# A nanobody against a thioredoxin-like fold domain-containing protein

Target, from unclassified Deltaproteobacteria: MSIEIIILTAPGCTTCGQAKATVQKVVEQGRQEFPGLSYRTVDVAESPEIGTQYGVLSTPAIIINDTLAFRGVPKEKALIKKLESLCM

Starting nanobody, numbered sequentially: EVQLVESGGGLVQPGGSLRLSCAASGVTSRYIVSGWFRQAPGKGREFVATHLDIYGDGRTNYADSVKGRFTISRDNAGNSVYLQMNSLRAEDTAVYYCLFMTRRYDRSGMIYFYWGQGTQVTVSS

Co-folded model of the target and the binder:
Amino acid sequence: MSIEIIILTAPGCTTCGQAKATVQKVVEQGRQEFPGLSYRTVDVAESPEIGTQYGVLSTPAIIINDTLAFRGVPKEKALIKKLESLCM
Amino acid sequence: EVQLVESGGGLVQPGGSLRLSCAASGVTSRYIVSGWFRQAPGKGREFVATHLDIYGDGRTNYADSVKGRFTISRDNAGNSVYLQMNSLRAEDTAVYYCLFMTRRYDRSGMIYFYWGQGTQVTVSS
Repeated sequence: MSIEIIILTAPGCTTCGQAKATVQKVVEQGRQEFPGLSYRTVDVAESPEIGTQYGVLSTPAIIINDTLAFRGVPKEKALIKKLESLCM
Repeated sequence: EVQLVESGGGLVQPGGSLRLSCAASGVTSRYIVSGWFRQAPGKGREFVATHLDIYGDGRTNYADSVKGRFTISRDNAGNSVYLQMNSLRAEDTAVYYCLFMTRRYDRSGMIYFYWGQGTQVTVSS
């Protein structure tokens, strides 16, 4: 089962780098446990429609398999738990 | 805190023009993005135009369906954004919503999206 994580960012968002770093760390550490795990970053200023597509009201926001999963910087343990729930 | 009020909608014949206004209150001068979206009956909310305030160069983006007909602009002194709509077509019929993306006064470091209540634009013979 493939899991895609989308990190929504915006210019001037000072916590978006931390959100990316957290997701990157979890993806790197979980690649063997969650086969097919990937992530990408989307700037809502360059793709404004993506925020409305997922019902996002702030950045950073974390979309997992087309569903809004986190608002703000995710806690690493919460992100891991979310990924585990998708593989059950 | 932040409030957005759209105005200028109405009924117009095909080929006509309308100018929408969006006045913001409670927003600081540190806008990130302002813009317009629209929602036709039975459809999702779609992108129309944005003004990327954070880059300082007045960069704008438009949906392909409105390029050359619509122009987004800002009030230099205030918290207003405008949409000049020319050569209107029946497919432009929708509720138009303004959007501001901005930082709150708190130190969250997040960018928040604020939407207006919408103004109806109807293009009909």

All structures and binding outcomes here were computed, and none was measured.

## CDR3 and the target's loops

The first mutant combined M110→F, I111→K and F113→I in CDR3. Predicted binding deteriorated sharply versus the starting design, and the mutant could not be docked reliably. Binder M110 had rested on target T59 and G72, I111 on A10, G12 and C13, and F113 on V44 and V56–T59. A charged lysine plausibly suited these largely nonpolar contacts poorly, though any of the swaps could have been responsible.

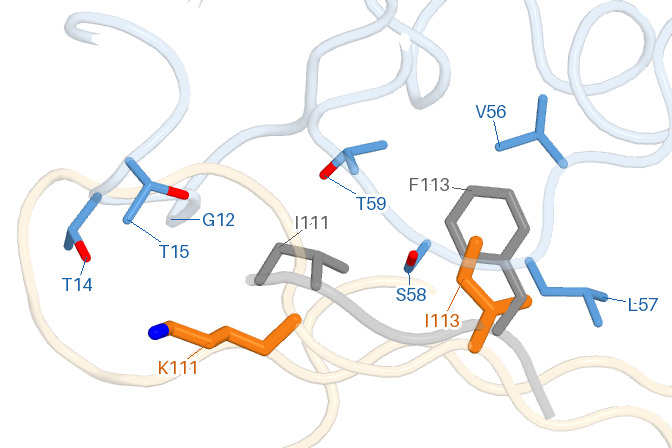
I111→K and F113→I laid onto the starting pose near target G12 and V56–T59, with old side chains gray, new ones orange and target residues blue. The close-ups each come from a single predicted structure, whose polar contacts are dashed; only those that persist from model to model count as bonds in the text.

With R103→L, I111→L and F113→I, all in CDR3, modelled engagement with the target faded severely, leaving no dependable binding position. Binder R103 had hydrogen-bonded to the backbone of target G12, which a leucine side chain cannot do. The other swaps stayed hydrophobic, so shape may also have mattered.

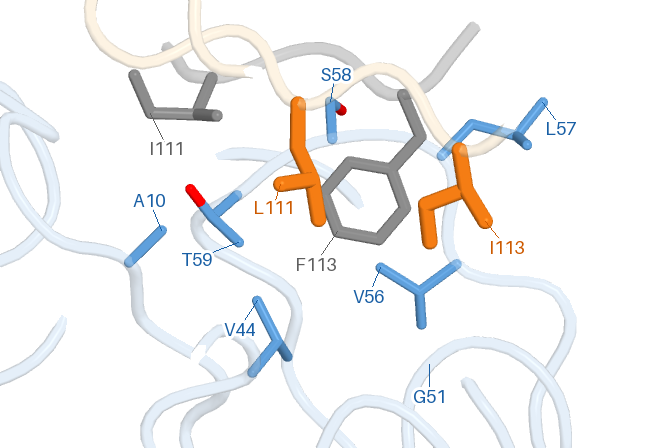
I111→L and F113→I with target A10, V44 and V56–T59.

For I32→P in CDR1 with I111→L and F113→Y, predicted binding strength seemed lower than at the start. Binder P32 lost the contact with target P11, L111 let go of A10, and Y113 retained only V44 and L57. The backbone hydrogen bonds from binder 111 to target T59 and from 113 to L57 survived, suggesting that they were not enough without well-fitting side chains.

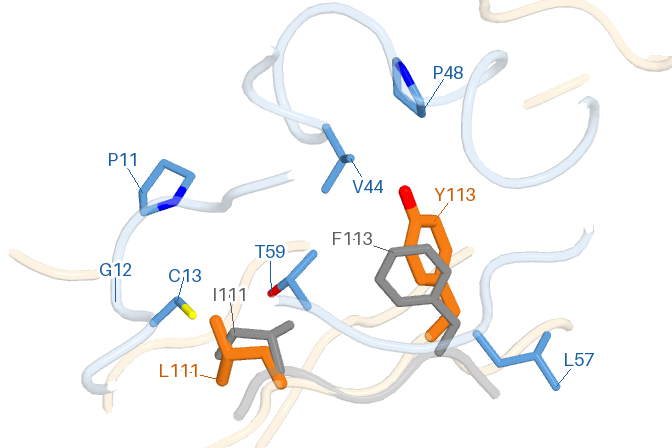
I111→L and F113→Y with target G12, C13, V44, L57 and T59.

The computed affinity conferred by G109→S, I111→F and F113→W trailed that of the starting design, and the complex was uncertain. Binder G109 had formed backbone hydrogen bonds with target T14 and T15. Every swap added bulk, which may have crowded CDR3 off the surface.

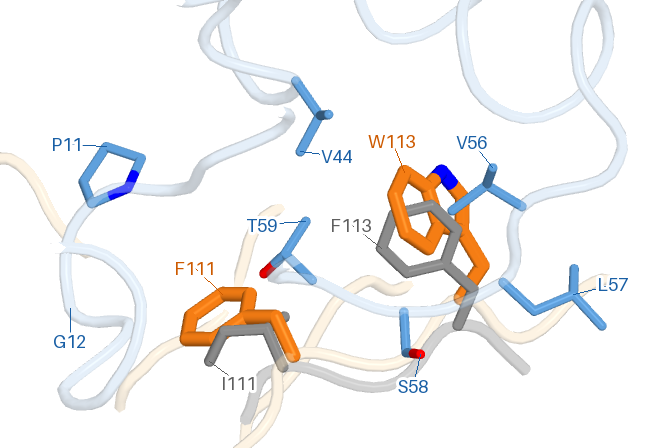
F113→W and I111→F with target P11, G12, V44 and V56–T59.

## The three CDRs around target P11, A45 and S58

There was reason to expect that I32→V, I54→V and Y105→G, one in each CDR, made binding stronger. Binder V54 still lay against target P11, V32 no longer did, and position 105 had no lasting contact before or after. These contacts did not explain the gain. This became the best design so far, and its swaps were carried forward.

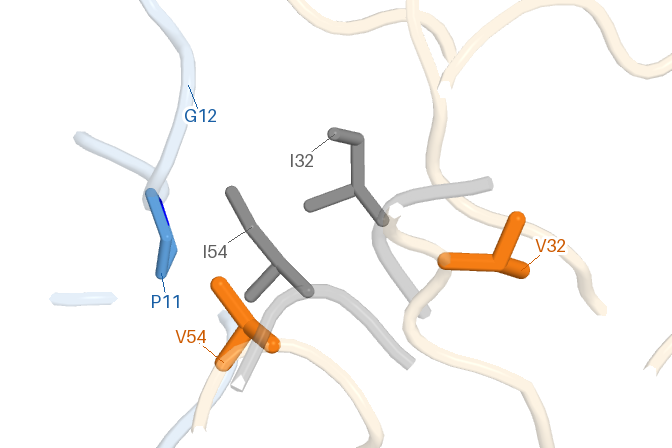
I54→V and I32→V with target P11 and G12.

With Y112→T alone, predicted binding deteriorated versus the best design so far. The binder's tyrosine had leaned on target S58, whereas threonine only grazed L57 and S58, and binder G109 lost its bond to the backbone of target T15. The ring probably supplied coverage and helped position CDR3.

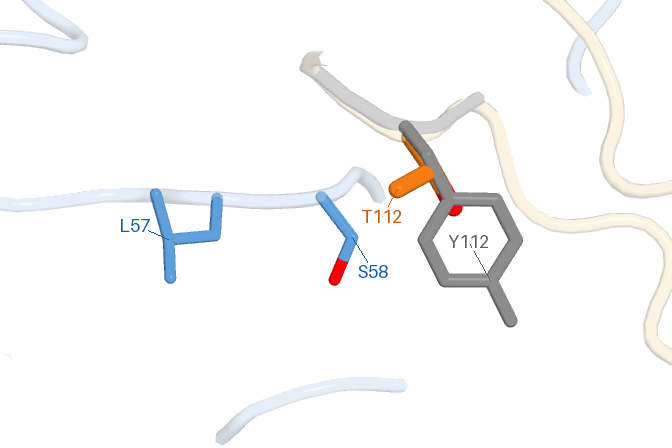
Y112→T with target L57 and S58.

The L52→V, M110→Q and F113→M mutant's modelled engagement likely faded. In CDR2, binder position 52 traded target A45 for P11. Binder Q110 hydrogen-bonded to target S58 but left G72, while M113 kept only V44 and the backbone bond to L57. In the framework, L99 reached target P48, but F47 lost P48 and E49, and F37 lost T52. The new contacts apparently did not repay the lost packing.

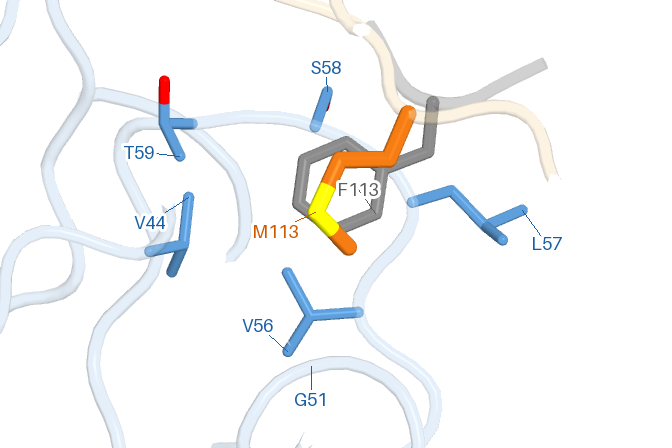
F113→M with target V44, G51 and V56–T59.

Predicted binding strength for Y55→F, R59→H and F113→H seemed far lower than for the best design so far, with no credible complex. In CDR2, binder Y55 had only skimmed target P11 and D43, but R59 had formed a salt bridge with E46. Histidine, being shorter and mostly neutral, was probably a poor stand-in for both that arginine and the nonpolar F113.

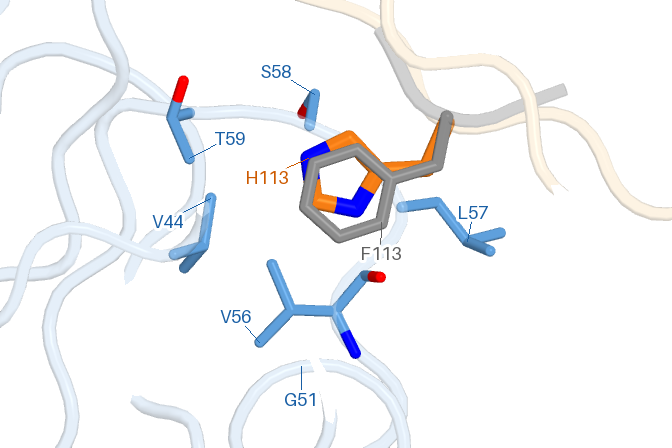
F113→H with target V44, G51 and V56–T59.

The computed affinity conferred by Y31→P, L52→I and T102→A exceeded that of the best design so far. Binder I52 sat against target A45 as leucine had, and neither 31 in CDR1 nor 102 in CDR3 held a contact before or after. A change in loop shape was possible, but the contacts offered no explanation. All three swaps were kept in the new best design so far.

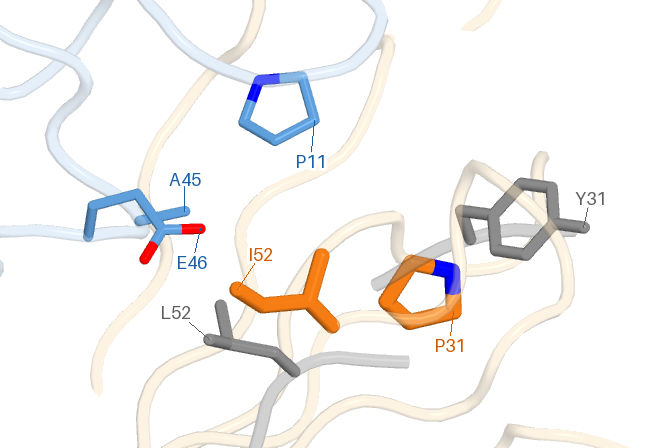
L52→I and Y31→P with target P11, A45 and E46.

G58→V in CDR2 was expected to make binding neither stronger nor weaker. Neither residue touched the target consistently, which probably left room for the added side chain. The swap was not kept.

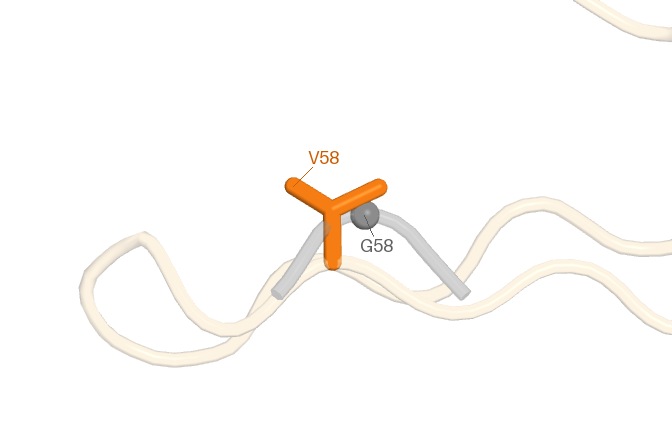
G58→V, with no target residue close enough to draw.

With G109→Y, Y112→D and F113→T, predicted binding deteriorated steeply versus the best design so far, and the binder's placement became unreliable. The mutant put a large ring where the binder's backbone had met target T14 and T15, and replaced the rings lying on V44 and V56–T59 with small polar groups. Both crowding and lost packing were plausible causes.

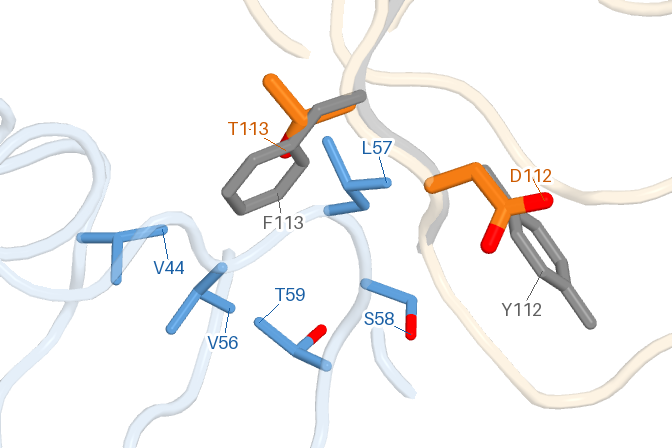
F113→T and Y112→D with target V44 and V56–T59.

## CDR2 and CDR3 beside target V44–P48

The I52→T, D57→R and F113→M mutant's modelled engagement likely weakened. Binder position 52 shifted from target A45 to P11, and 57 stayed clear of the target. Binder M113 held V56 and L57 but lost V44, S58 and T59. The binder also lost its contacts from F37 to target T52 and from T50 to P48, along with the R59 salt bridge, suggesting a broadly loosened interface.

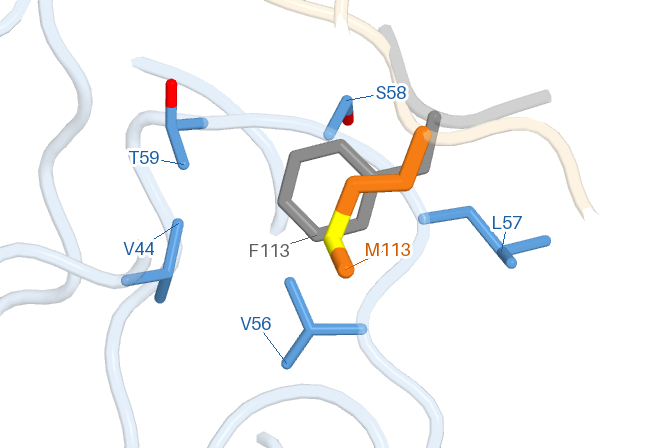
F113→M with target V44 and V56–T59.

Predicted binding strength for T50→I in CDR2 seemed higher than for the best design so far. Threonine had rested on target P48, whereas isoleucine met A45, and binder I52 now reached P11 as well. Replacing a hydroxyl with a larger hydrocarbon group probably suited this nonpolar patch. The mutant became the best design so far.

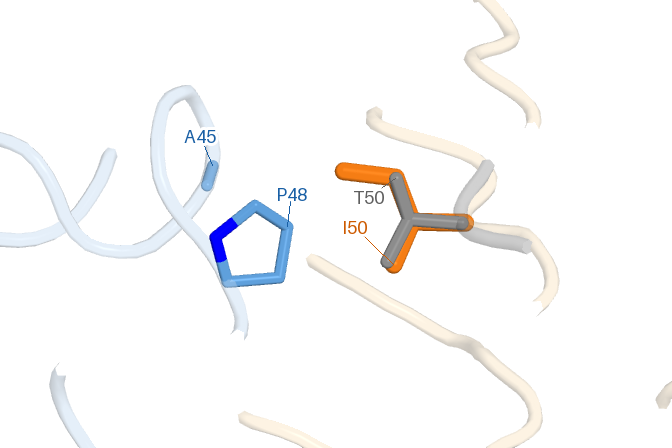
T50→I with target A45 and P48.

The computed affinity conferred by G109→D, I111→T and Y112→F trailed far behind that of the best design so far. Binder D109 kept only a hydrogen bond to target T15. Binder T111 retained its backbone bond to T59 but lost A10, G12 and C13, and neighbouring M110 slipped off T59. Since binder F112 still covered S58, suspicion fell mainly on the other two swaps.

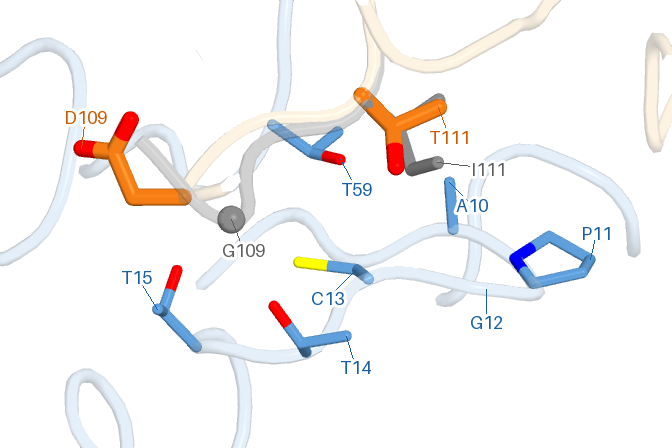
I111→T and G109→D with target A10–T15 and T59.

V54→I, which restored the starting residue, was expected to leave binding about the same and was not kept. Both side chains lay against target P11, so this CDR2 position seemed indifferent to the extra carbon.

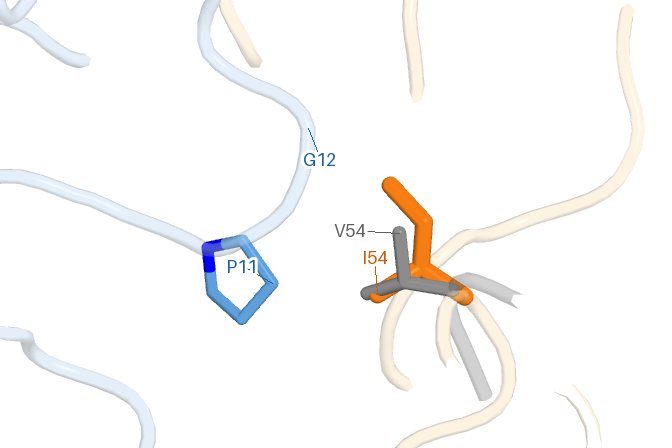
V54→I with target P11 and G12.

With F113→L alone, predicted binding deteriorated versus the best design so far. Leucine kept target L57 and S58, including the backbone bond, but lost V44, V56 and T59. Binder F37 also came away from target T52. Hydrophobicity alone was apparently insufficient, and the site seemed to need phenylalanine's particular size and flat shape.

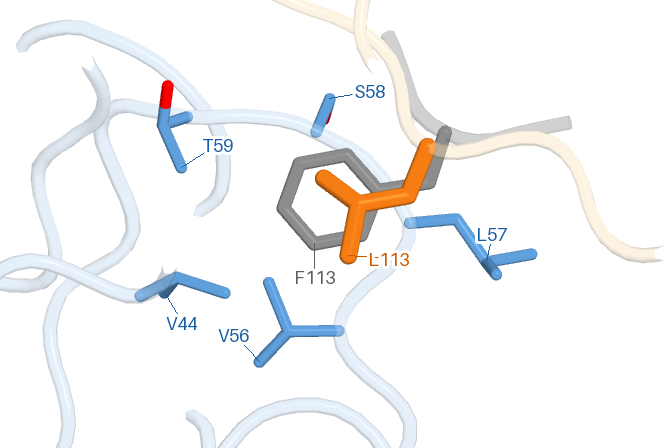
F113→L with target V44 and V56–T59.

The V32→L, I52→F and S108→R mutant's modelled engagement likely remained steady, and the swaps were not kept. Binder F52 met target A45 and E46 instead of P11 and A45, while binder V33 and M101 picked up A45 as I50 lost it. Binder positions 32 and 108 still only brushed the target. The packing seemed to have been rearranged without net benefit.

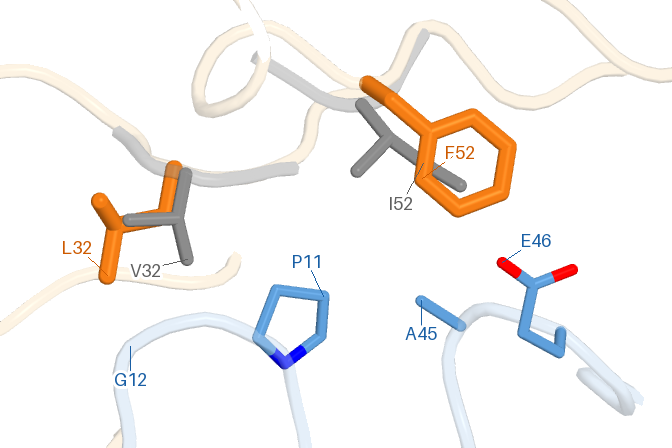
I52→F and V32→L with target P11, G12, A45 and E46.

Predicted binding strength for R30→S, G105→Y and F113→M seemed lower than for the best design so far. Binder positions 30 and 105 made no lasting contact either way. Binder M113 lost target S58 and T59, and F37 again lost T52. The resemblance to F113→L pointed to the missing ring, although the returning Y105 could also have contributed.

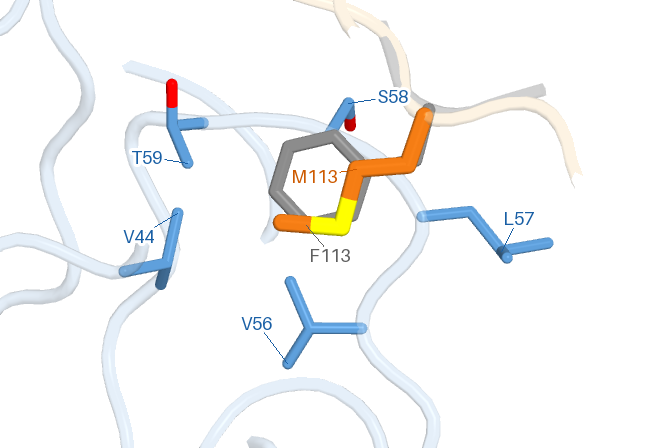
F113→M with target V44 and V56–T59.

The computed affinity conferred by S108→D roughly equalled that of the best design so far, and the swap was not kept. Like serine and arginine, aspartate only grazed target T15, suggesting that this CDR3 position was too peripheral for charge to matter much.

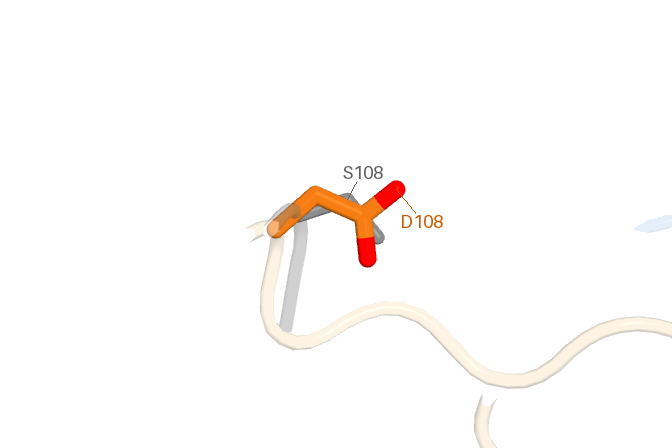
S108→D, with no target residue close enough to draw.

## The whole interface

The best design overall carried Y31→P, I32→V, T50→I, L52→I, I54→V, T102→A and Y105→G. It was predicted to bind far better than the starting design, with a confidently modelled interface.

Final sequence: EVQLVESGGGLVQPGGSLRLSCAASGVTSRPVVSGWFRQAPGKGREFVAIHIDVYGDGRTNYADSVKGRFTISRDNAGNSVYLQMNSLRAEDTAVYYCLFMARRGDRSGMIYFYWGQGTQVTVSS

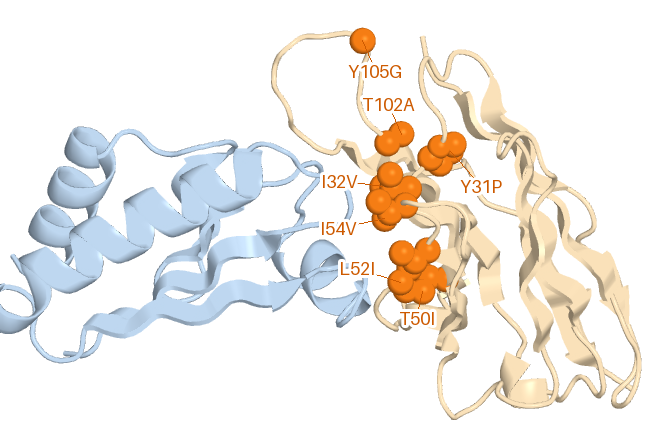
The final complex, with the target pale blue, the binder pale orange and side chains that differ from the start as orange spheres.

The predictions favored preserving binder 109–113, whose backbone hydrogen-bonded to target T14, T15, L57 and T59. This meant glycine at 109, methionine at 110 against T59 and G72, isoleucine at 111 against A10, G12 and C13, tyrosine at 112 over S58, and phenylalanine at 113 across V44 and V56–T59. Only the preferences at 112 and 113 were tested by single swaps.

Around this core, the predictions favored hydrophobic CDR2 side chains facing target P11 and A45: isoleucine at 50, isoleucine or perhaps phenylalanine at 52, and valine or isoleucine at 54. The best design also kept binder R59 paired with target E46, R103 bonded to G12, and the framework aromatics F37, F47 and W115 against the helix bearing P48 and T52. Binder positions 58 and 108 seemed tolerant.

The changes to avoid, on these predictions, were adding a side chain at binder 109, putting a polar or charged one at 111, shrinking Y112 and, above all, replacing F113, even with another hydrophobic or aromatic residue.